User: The target is a YkuD domain-containing protein.
Target sequence: MVLVSLAAASICFLGSCYPALVGNATPAGTFSLSPQRTLEPGYGGDVLVFHEDRQNLWAIHRVYTRNASEHRIDRLNDQRTEQRRSVTRGCINVMPEVYRKLVDCCSNDVLVIH
Starting minibinder: MSEEEEAEQAQRRVGEGLARIFPDPDELASVFIRVERIMDRLRARAERTGESAEELIEEEGRRILARLRAEQ

A model of the two together, with the target as the first chain:
Amino acid sequence: MVLVSLAAASICFLGSCYPALVGNATPAGTFSLSPQRTLEPGYGGDVLVFHEDRQNLWAIHRVYTRNASEHRIDRLNDQRTEQRRSVTRGCINVMPEVYRKLVDCCSNDVLVIH
Amino acid sequence: MSEEEEAEQAQRRVGEGLARIFPDPDELASVFIRVERIMDRLRARAERTGESAEELIEEEGRRILARLRAEQ
């Protein structure tokens, strides 16, 4: 099970918790993770889709590396939770090493966002 | 160049077009995944019918990019 806290802007799995970037449109609830390959290099080759409707798709992905103007890596390193909330349009961003650990254990696991 | 390499190159060109239309990373991720699902279906169709995957991807990619540009 993978747990995301919107209030703490954190992701927890295998007994450890890590910083995450979330947004005001990141939905709370229970979801299933599904890995999806992508050819876009800025995402590192894949994302974990967890929710989709007719207009939108939400995923956990590595922090995007092809546009540094939003300072997302700096925000992931920020100890202040408020600097990691209201950053994304709904996806959940993590550092690449955290994403690697997540995929290694949990790529098709249940995701609970609260 | 193999047929799959040609199809992959066609799909990369479509992806470059998408990245120019959508600079926001969360919006781009959504669009990329949806377009890649379309292209997967085109590859499956190509395998079933003998059509060229590269040609199907280029044609559909042009339509997708034109539509998305018009919506911006």
């Amino acid at each position: 099970m993978v747990l995301v806290s919107l209030a703490a802007a954190s992701i927890c799995f295998l007994g450890s918790c890590y910083p995450a970037l979330v947004g005001n449109a990141t939905p709370a609830g229970t979801f299933s993770l599904s890995p999806q390959r992508t050819l876009e290099p800025g995402y590192g080759g894949d994302v974990l889709v967890f929710h989709e409707d007719r207009q939108n798709l939400w995923a956990i992905h590595r922090v995007y590396t092809r546009n540094a103007s939003e300072h997302r890596i700096d925000r992931l390193n920020d100890q202040r939770t408020e600097q990691r909330r209201s950053v994304t349009r709904g996806c959940i961003n993590v550092m690449p090493e955290v994403y690697r650990k997540l995929v290694d254990c949990c790529s098709n696991d249940v995701l609970v966002i609260h | 160049m193999s047929e799959e390499e040609e199809a992959e190159q066609a799909q990369r060109r479509v992806g470059e077009g998408l990245a120019r239309i959508f600079p926001d990373p969360d919006e781009l991720a959504s669009v990329f995944i949806r377009v890649e699902r379309i292209m997967d279906r085109l590859r499956a169709r190509a395998e079933r019918t003998g059509e060229s995957a590269e040609e199907l991807i280029e044609e559909e990619g042009r339509r997708i990019l034109a539509r998305l540009r018009a919506e911006q």
All structures and binding changes here are computed predictions, not lab measurements.

True or false: relative to the starting design, our first reference, the binder substitution D24->S would favor binding.

Advisor: False; it is predicted to disfavor binding. Binder D24 sits in a loop and forms a salt bridge with target R89, despite the like charge of target E70 nearby. With serine, the binder cannot be placed reliably, suggesting that the bridge outweighs the repulsion. D24 stays.

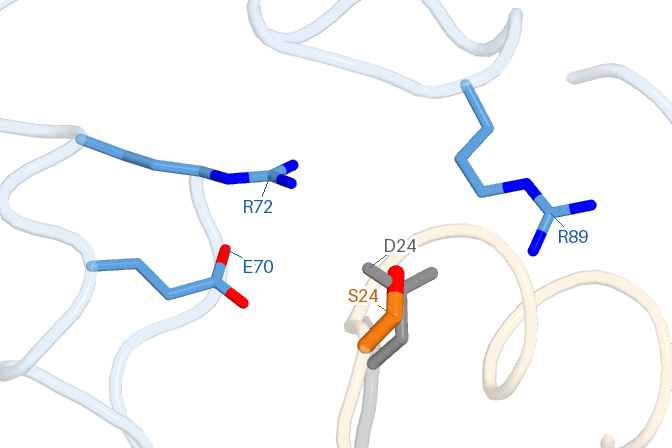
D24->S beside target E70, R72 and R89, with the old side chain gray, the new one orange and target residues blue. In every panel, a dashed line is a polar contact in that particular model; only those that persist from model to model count as bonds in the text.

User: What's the verdict on Q11->E/A29->L/E36->Q?

Advisor: Favorable: predicted binding improves, and this mutant becomes the reference. In binder helix 2, A29 touches only target Y43, while leucine also reaches V47 and L57. Binder Q36 hydrogen-bonds to the target backbone at R37 as well as L39, and binder residue 11 stays against target L39. Filling the hydrophobic patch plausibly helps, though no substitution is isolated.

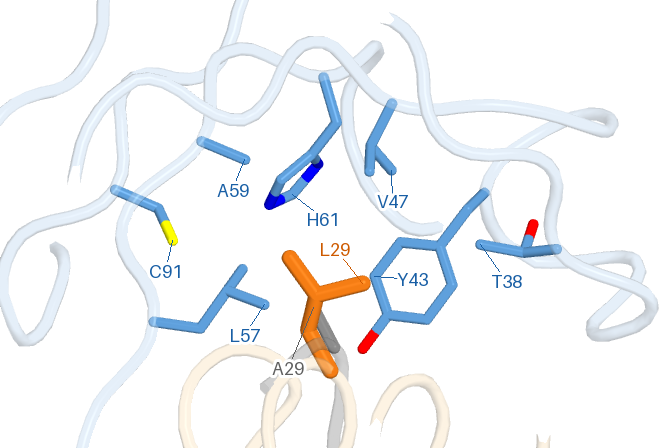
A29->L among target residues including Y43, V47 and L57.

User: Suppose E11->S/R12->M/G15->D were introduced. What would happen to binding?

Advisor: It would be expected to weaken. In binder helix 1, serine keeps little of E11's contact with target L39, methionine loses R12's hydrogen bond to that residue's backbone, and the new aspartate only grazes it. Binder L28 also leaves target Y43 and Y64. The reference stands.

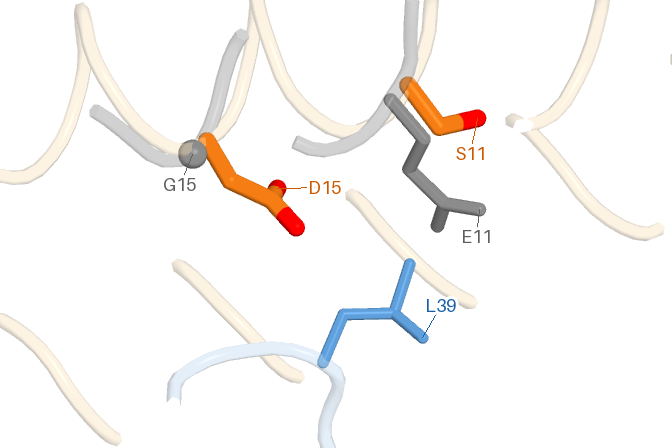
E11->S/G15->D beside target L39.

User: Tell me whether I33->R affects binding.

Advisor: It seems to: modelled binding weakens sharply. Binder I33 rests against target L57, and the arginine mutant has no dependable bound arrangement. A long, charged side chain probably suits this hydrophobic spot poorly.

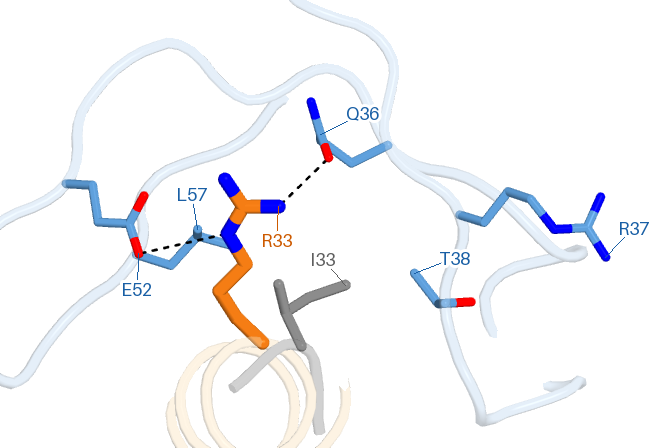
I33->R near target T38, E52 and L57.

User: Sort E11->Y/F32->W/Q36->Y into one of three bins: stronger binder, weaker binder, or no change.

Advisor: Weaker binder, by prediction. Binder Y11 still touches target L39, and binder W32 adds a hydrogen bond to the backbone of target T38. However, binder Y36 loses glutamine's hydrogen bonds to the target backbone at R37 and L39, which aromatic bulk may not make up for.

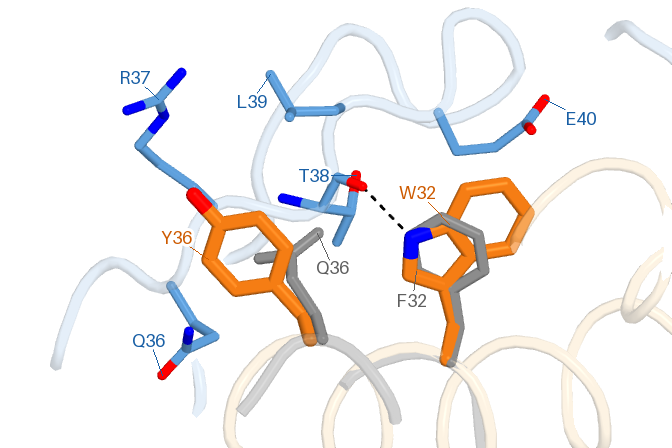
F32->W/Q36->Y along target Q36 through E40.

User: I only have budget for mutants that improve binding. Does F32->L qualify?

Advisor: It qualifies; predicted binding goes up, making this the reference. Leucine keeps phenylalanine's contacts with target T38 and E40 and trades L39 for Y43, so the smaller, branched side chain seems to fit better. Binder E11 and D40 also gain salt bridges to target R37.

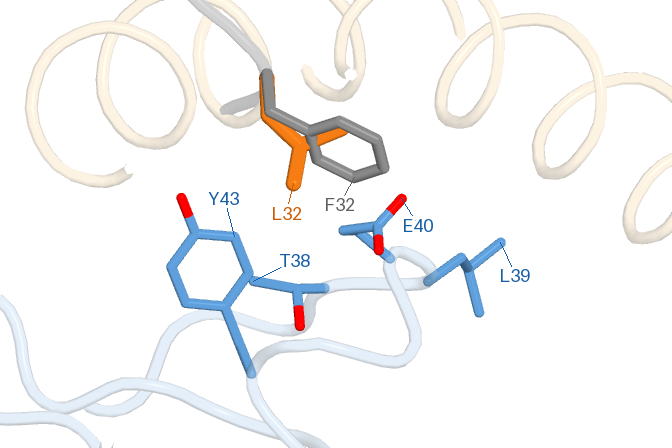
F32->L with target T38, L39, E40 and Y43.

User: True or false: relative to the reference, E4->R/Q9->E/A19->E would favor binding.

Advisor: False; the prediction is weaker binding. Binder positions 4 and 9 make no lasting target contact before or after. Binder A19 touches target E40, and glutamate there gains a salt bridge to target R66 but brings negative charge close to E40. That repulsion may contribute, but the three effects cannot be separated.

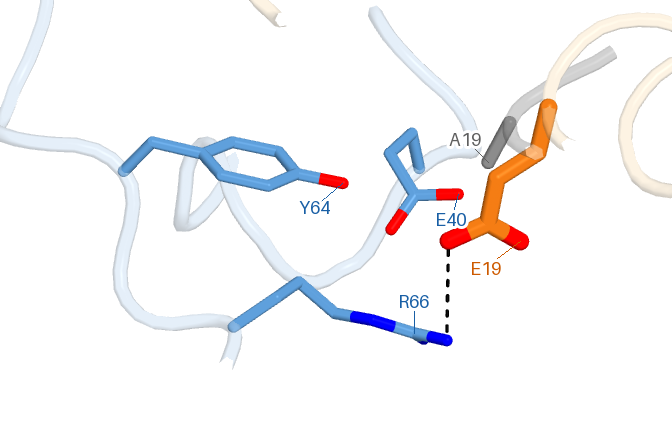
A19->E with target E40, Y64 and R66.

User: What's the verdict on E11->M/E16->R/I33->Y?

Advisor: Unfavorable, with weaker computed binding. Binder Y33 keeps the contact with target L57 and hydrogen-bonds to target E52. But methionine loses binder E11's salt bridge to target R37, and binder Q36 loses its hydrogen bond to target L39, perhaps outweighing that gain. Binder position 16 stays off the interface.

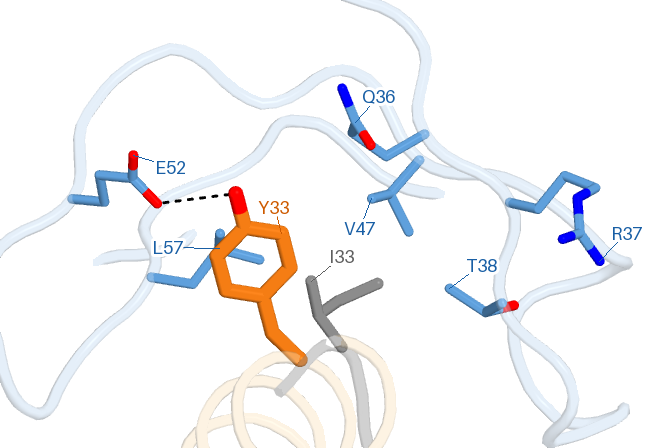
I33->Y near target V47, E52 and L57.

User: Suppose E27->I were introduced. What would happen?

Advisor: Binding would probably weaken, according to the model. Binder E27, in helix 2, forms a salt bridge with target R89. Isoleucine still touches that arginine but cannot pair with its charge, a likely cost. Binder Q36 also loses its hydrogen bonds to the target backbone.

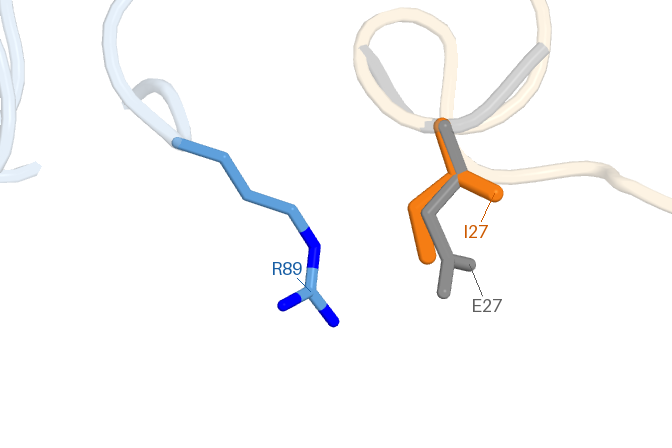
E27->I beside target R89.

User: Tell me whether E8->V/L28->V/R34->G affects binding.

Advisor: It seems to: predicted binding weakens. The shorter valine loses binder L28's contacts with target Y43 and Y64, and glycine removes binder R34's hydrogen bonds to the target backbone from D53 to N56. Binder E8 has only a glancing contact to lose. The binder shifts on the target, and its D24 no longer pairs with target R89.

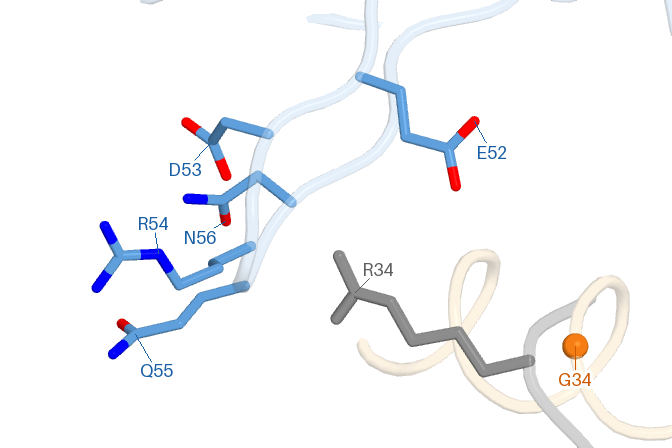
R34->G beside target E52 through N56.

User: Sort Q36->D/A44->E/E54->R: stronger binder, weaker binder, or no change.

Advisor: A much weaker binder, as modelled. Binder D36 gains a salt bridge to target R37 but loses glutamine's hydrogen bonds to the target backbone at R37 and L39. Binder positions 44 and 54 remain out of contact, so the shorter aspartate, lacking an amide donor, is the likeliest cause.

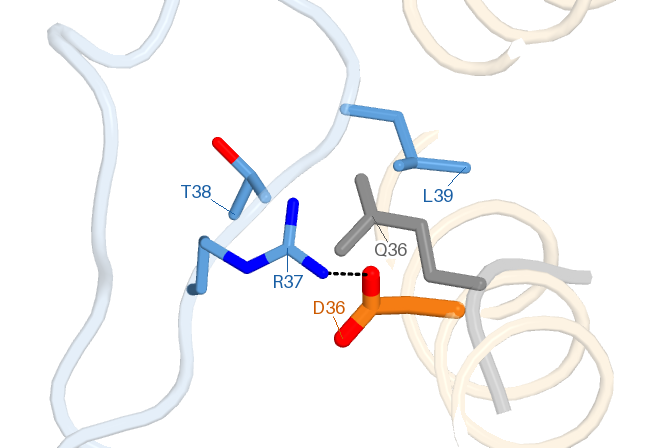
Q36->D with target R37, T38 and L39.

User: Does L32->W/R34->L/R43->Y qualify for my improvements-only budget?

Advisor: It doesn't; expected binding drops steeply. In the reference, binder L32 nestles against target T38, E40 and Y43, binder R34 holds the target's D53 to N56 backbone, and binder R43 lies near the like-charged target R37. The mutant has no reliable placement, so its contacts cannot be read. Crowding at 32 and lost hydrogen bonds at 34 are plausible causes.

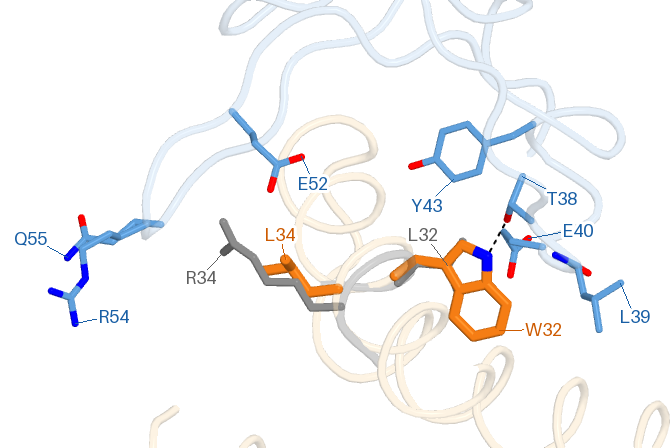
L32->W/R34->L near target T38, Y43, R54 and Q55.

User: True or false: L32->Y/R34->K/M39->F would favor binding.

Advisor: False; it is predicted to disfavor binding strongly. Binder Y32 hydrogen-bonds to the target backbone at L39 and E40 but loses leucine's contact with target Y43. Binder K34 keeps backbone bonds to target R54 and Q55 but not D53 or N56, perhaps because lysine lacks arginine's broad array of donors. Binder position 39 makes no stable contact either way.

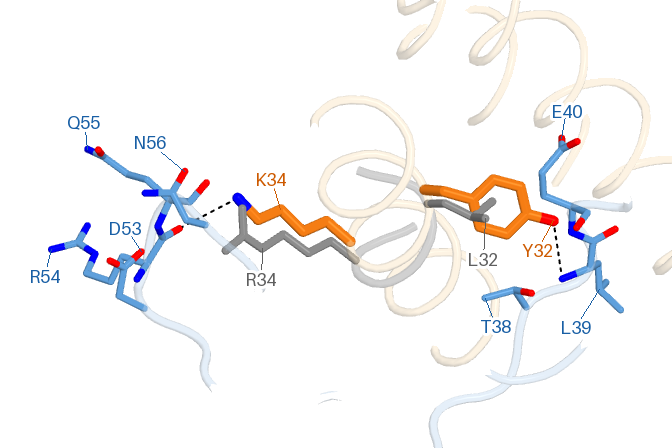
L32->Y/R34->K with target T38 through E40 and D53 through N56.

User: What's the verdict on R34->K/Q36->E/M39->F?

Advisor: Unfavorable, with weaker predicted binding. Here binder K34 lets go of the target loop altogether. Binder E36 hydrogen-bonds to target Q36 instead of the target backbone at R37 and L39, and binder D40 loses its salt bridge. Binder F39 reaches target L39, apparently without compensating.

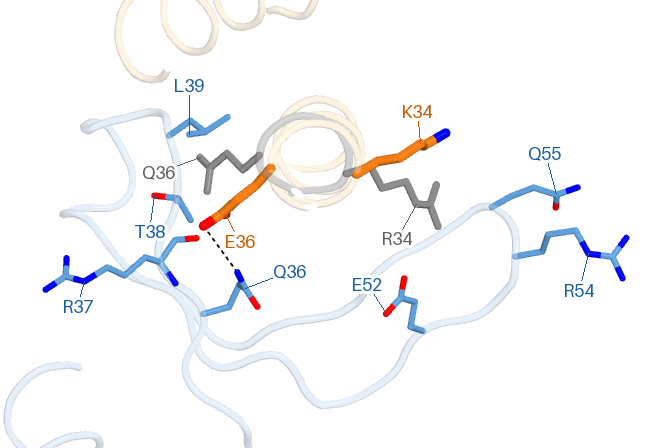
R34->K/Q36->E near target Q36, R37, L39 and R54.

User: Suppose G15->H/D26->Q/L28->Y were introduced. What would happen?

Advisor: Binding would be expected to weaken greatly. Binder H15 gains contact with target L39, but binder Q26 gives up aspartate's salt bridge to target R72 and bonds to the backbone of target L57 rather than R89. Binder Y28 abandons target Y43 and Y64 for E40. Leaving that aromatic pair may be costly, though it isn't tested alone.

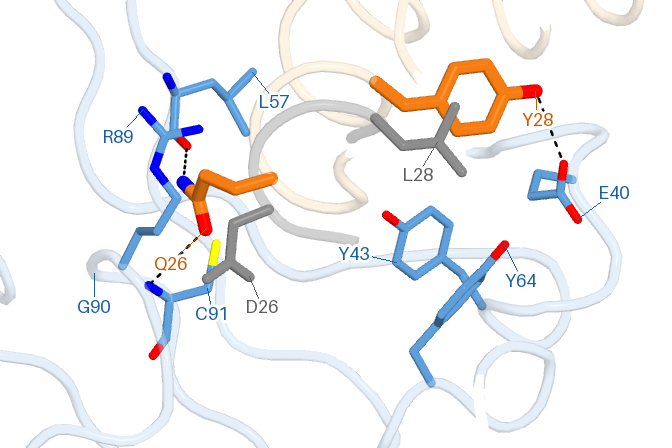
D26->Q/L28->Y near target E40, Y43, Y64 and R89.

User: Tell me whether L29->A/R34->M/R43->A affects binding.

Advisor: It seems to: computed binding weakens. Binder A29 keeps target Y43 but no longer reaches V47 or L57, and methionine cannot supply binder R34's hydrogen bonds to the target loop. Removing binder R43's positive charge from beside target R37 does not appear to offset these losses.

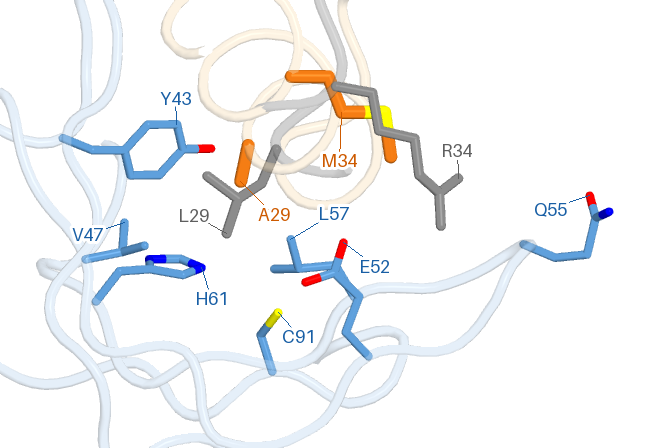
L29->A/R34->M near target Y43, V47, Q55 and L57.

User: Which bin for A19->E/D26->T/S30->V: stronger, weaker, or no change?

Advisor: A stronger binder by prediction, and the new reference. Binder E19 trades alanine's contact with target E40 for P41 and a salt bridge to R66. Binder T26 still touches target R89 but lacks aspartate's bridge to R72, while binder V30, like serine, only brushes the target. Binder L32 gains a backbone-to-backbone hydrogen bond with target L39. A19->E also appears in an earlier, unfavorable mutant, so its own contribution is uncertain.

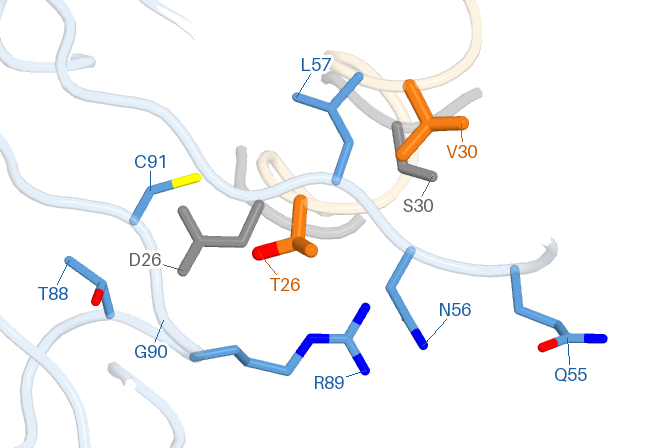
D26->T/S30->V near target L57, T88, R89 and C91.

User: On the same budget, does T26->D qualify?

Advisor: It doesn't; predicted binding falls sharply. Threonine merely rests against target R89, whereas aspartate restores the salt bridge to target R72, the T88 contact and the hydrogen bond to the R89 backbone. The contacts don't explain the result, but this single reversal shows that threonine matters in this design.

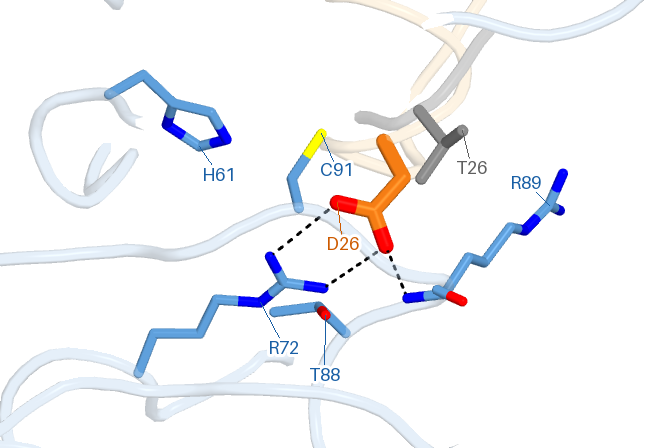
T26->D near target R72, T88 and R89.

User: True or false: relative to the reference, L32->F would favor binding.

Advisor: False; modelled binding is far weaker. Phenylalanine touches target L39 and E40 but loses leucine's contact with target Y43 and its backbone hydrogen bond with L39. This supports the inference that an aromatic ring fits here less well than leucine.

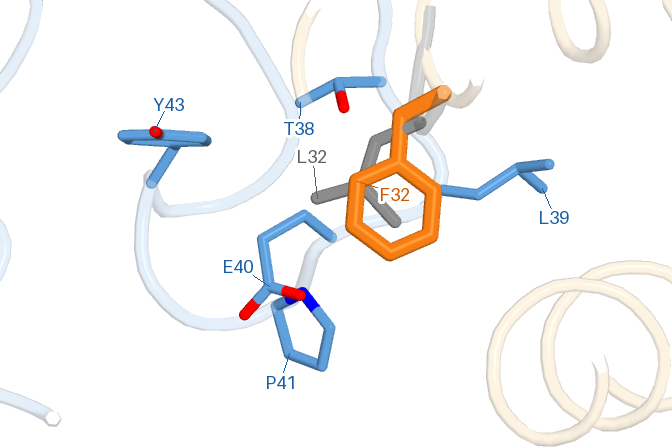
L32->F near target L39, E40 and Y43.

User: Which design is best overall?

Advisor: The one carrying Q11->E/A19->E/D26->T/A29->L/S30->V/F32->L/E36->Q, which is predicted to bind far better than the start, with a confidently modelled interface.
Final sequence: MSEEEEAEQAERRVGEGLERIFPDPTELLVVLIRVQRIMDRLRARAERTGESAEELIEEEGRRILARLRAEQ

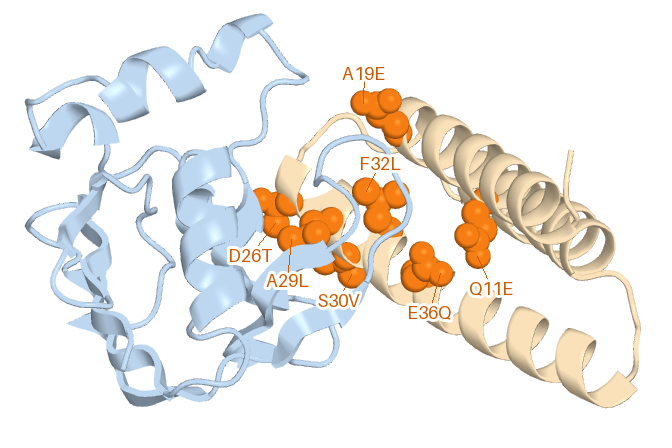
The whole final complex, with the target pale blue, the binder pale orange and side chains that differ from the start as orange spheres.

User: What does this target want from a binder?

Advisor: The predictions favor an aliphatic face on binder helix 2: L28 against target Y43 and Y64, L29 and I33 against target V47 and L57, and L32 between target L39 and Y43. Around it, they favor binder R34 for hydrogen bonding to the target backbone at D53 and R54, a neutral glutamine at 36 along target R37 to L39, and D24 and T26 beside target R89. Binder E27 is preferred to isoleucine, although its salt bridge is absent from the final model. Helix 1 adds binder E11 against target L39 and E19 paired with target R66.

Single substitutions support the choices at binder positions 24, 26, 27, 32 and 33; the rest come from combined changes. The predictions argue against aromatics at 32, arginine at 33, serine at 24 and aspartate at 26, and more tentatively against shortening 28 or 29, replacing R34, or placing an acid at 36. An extra salt bridge alone is no assurance of better predicted binding.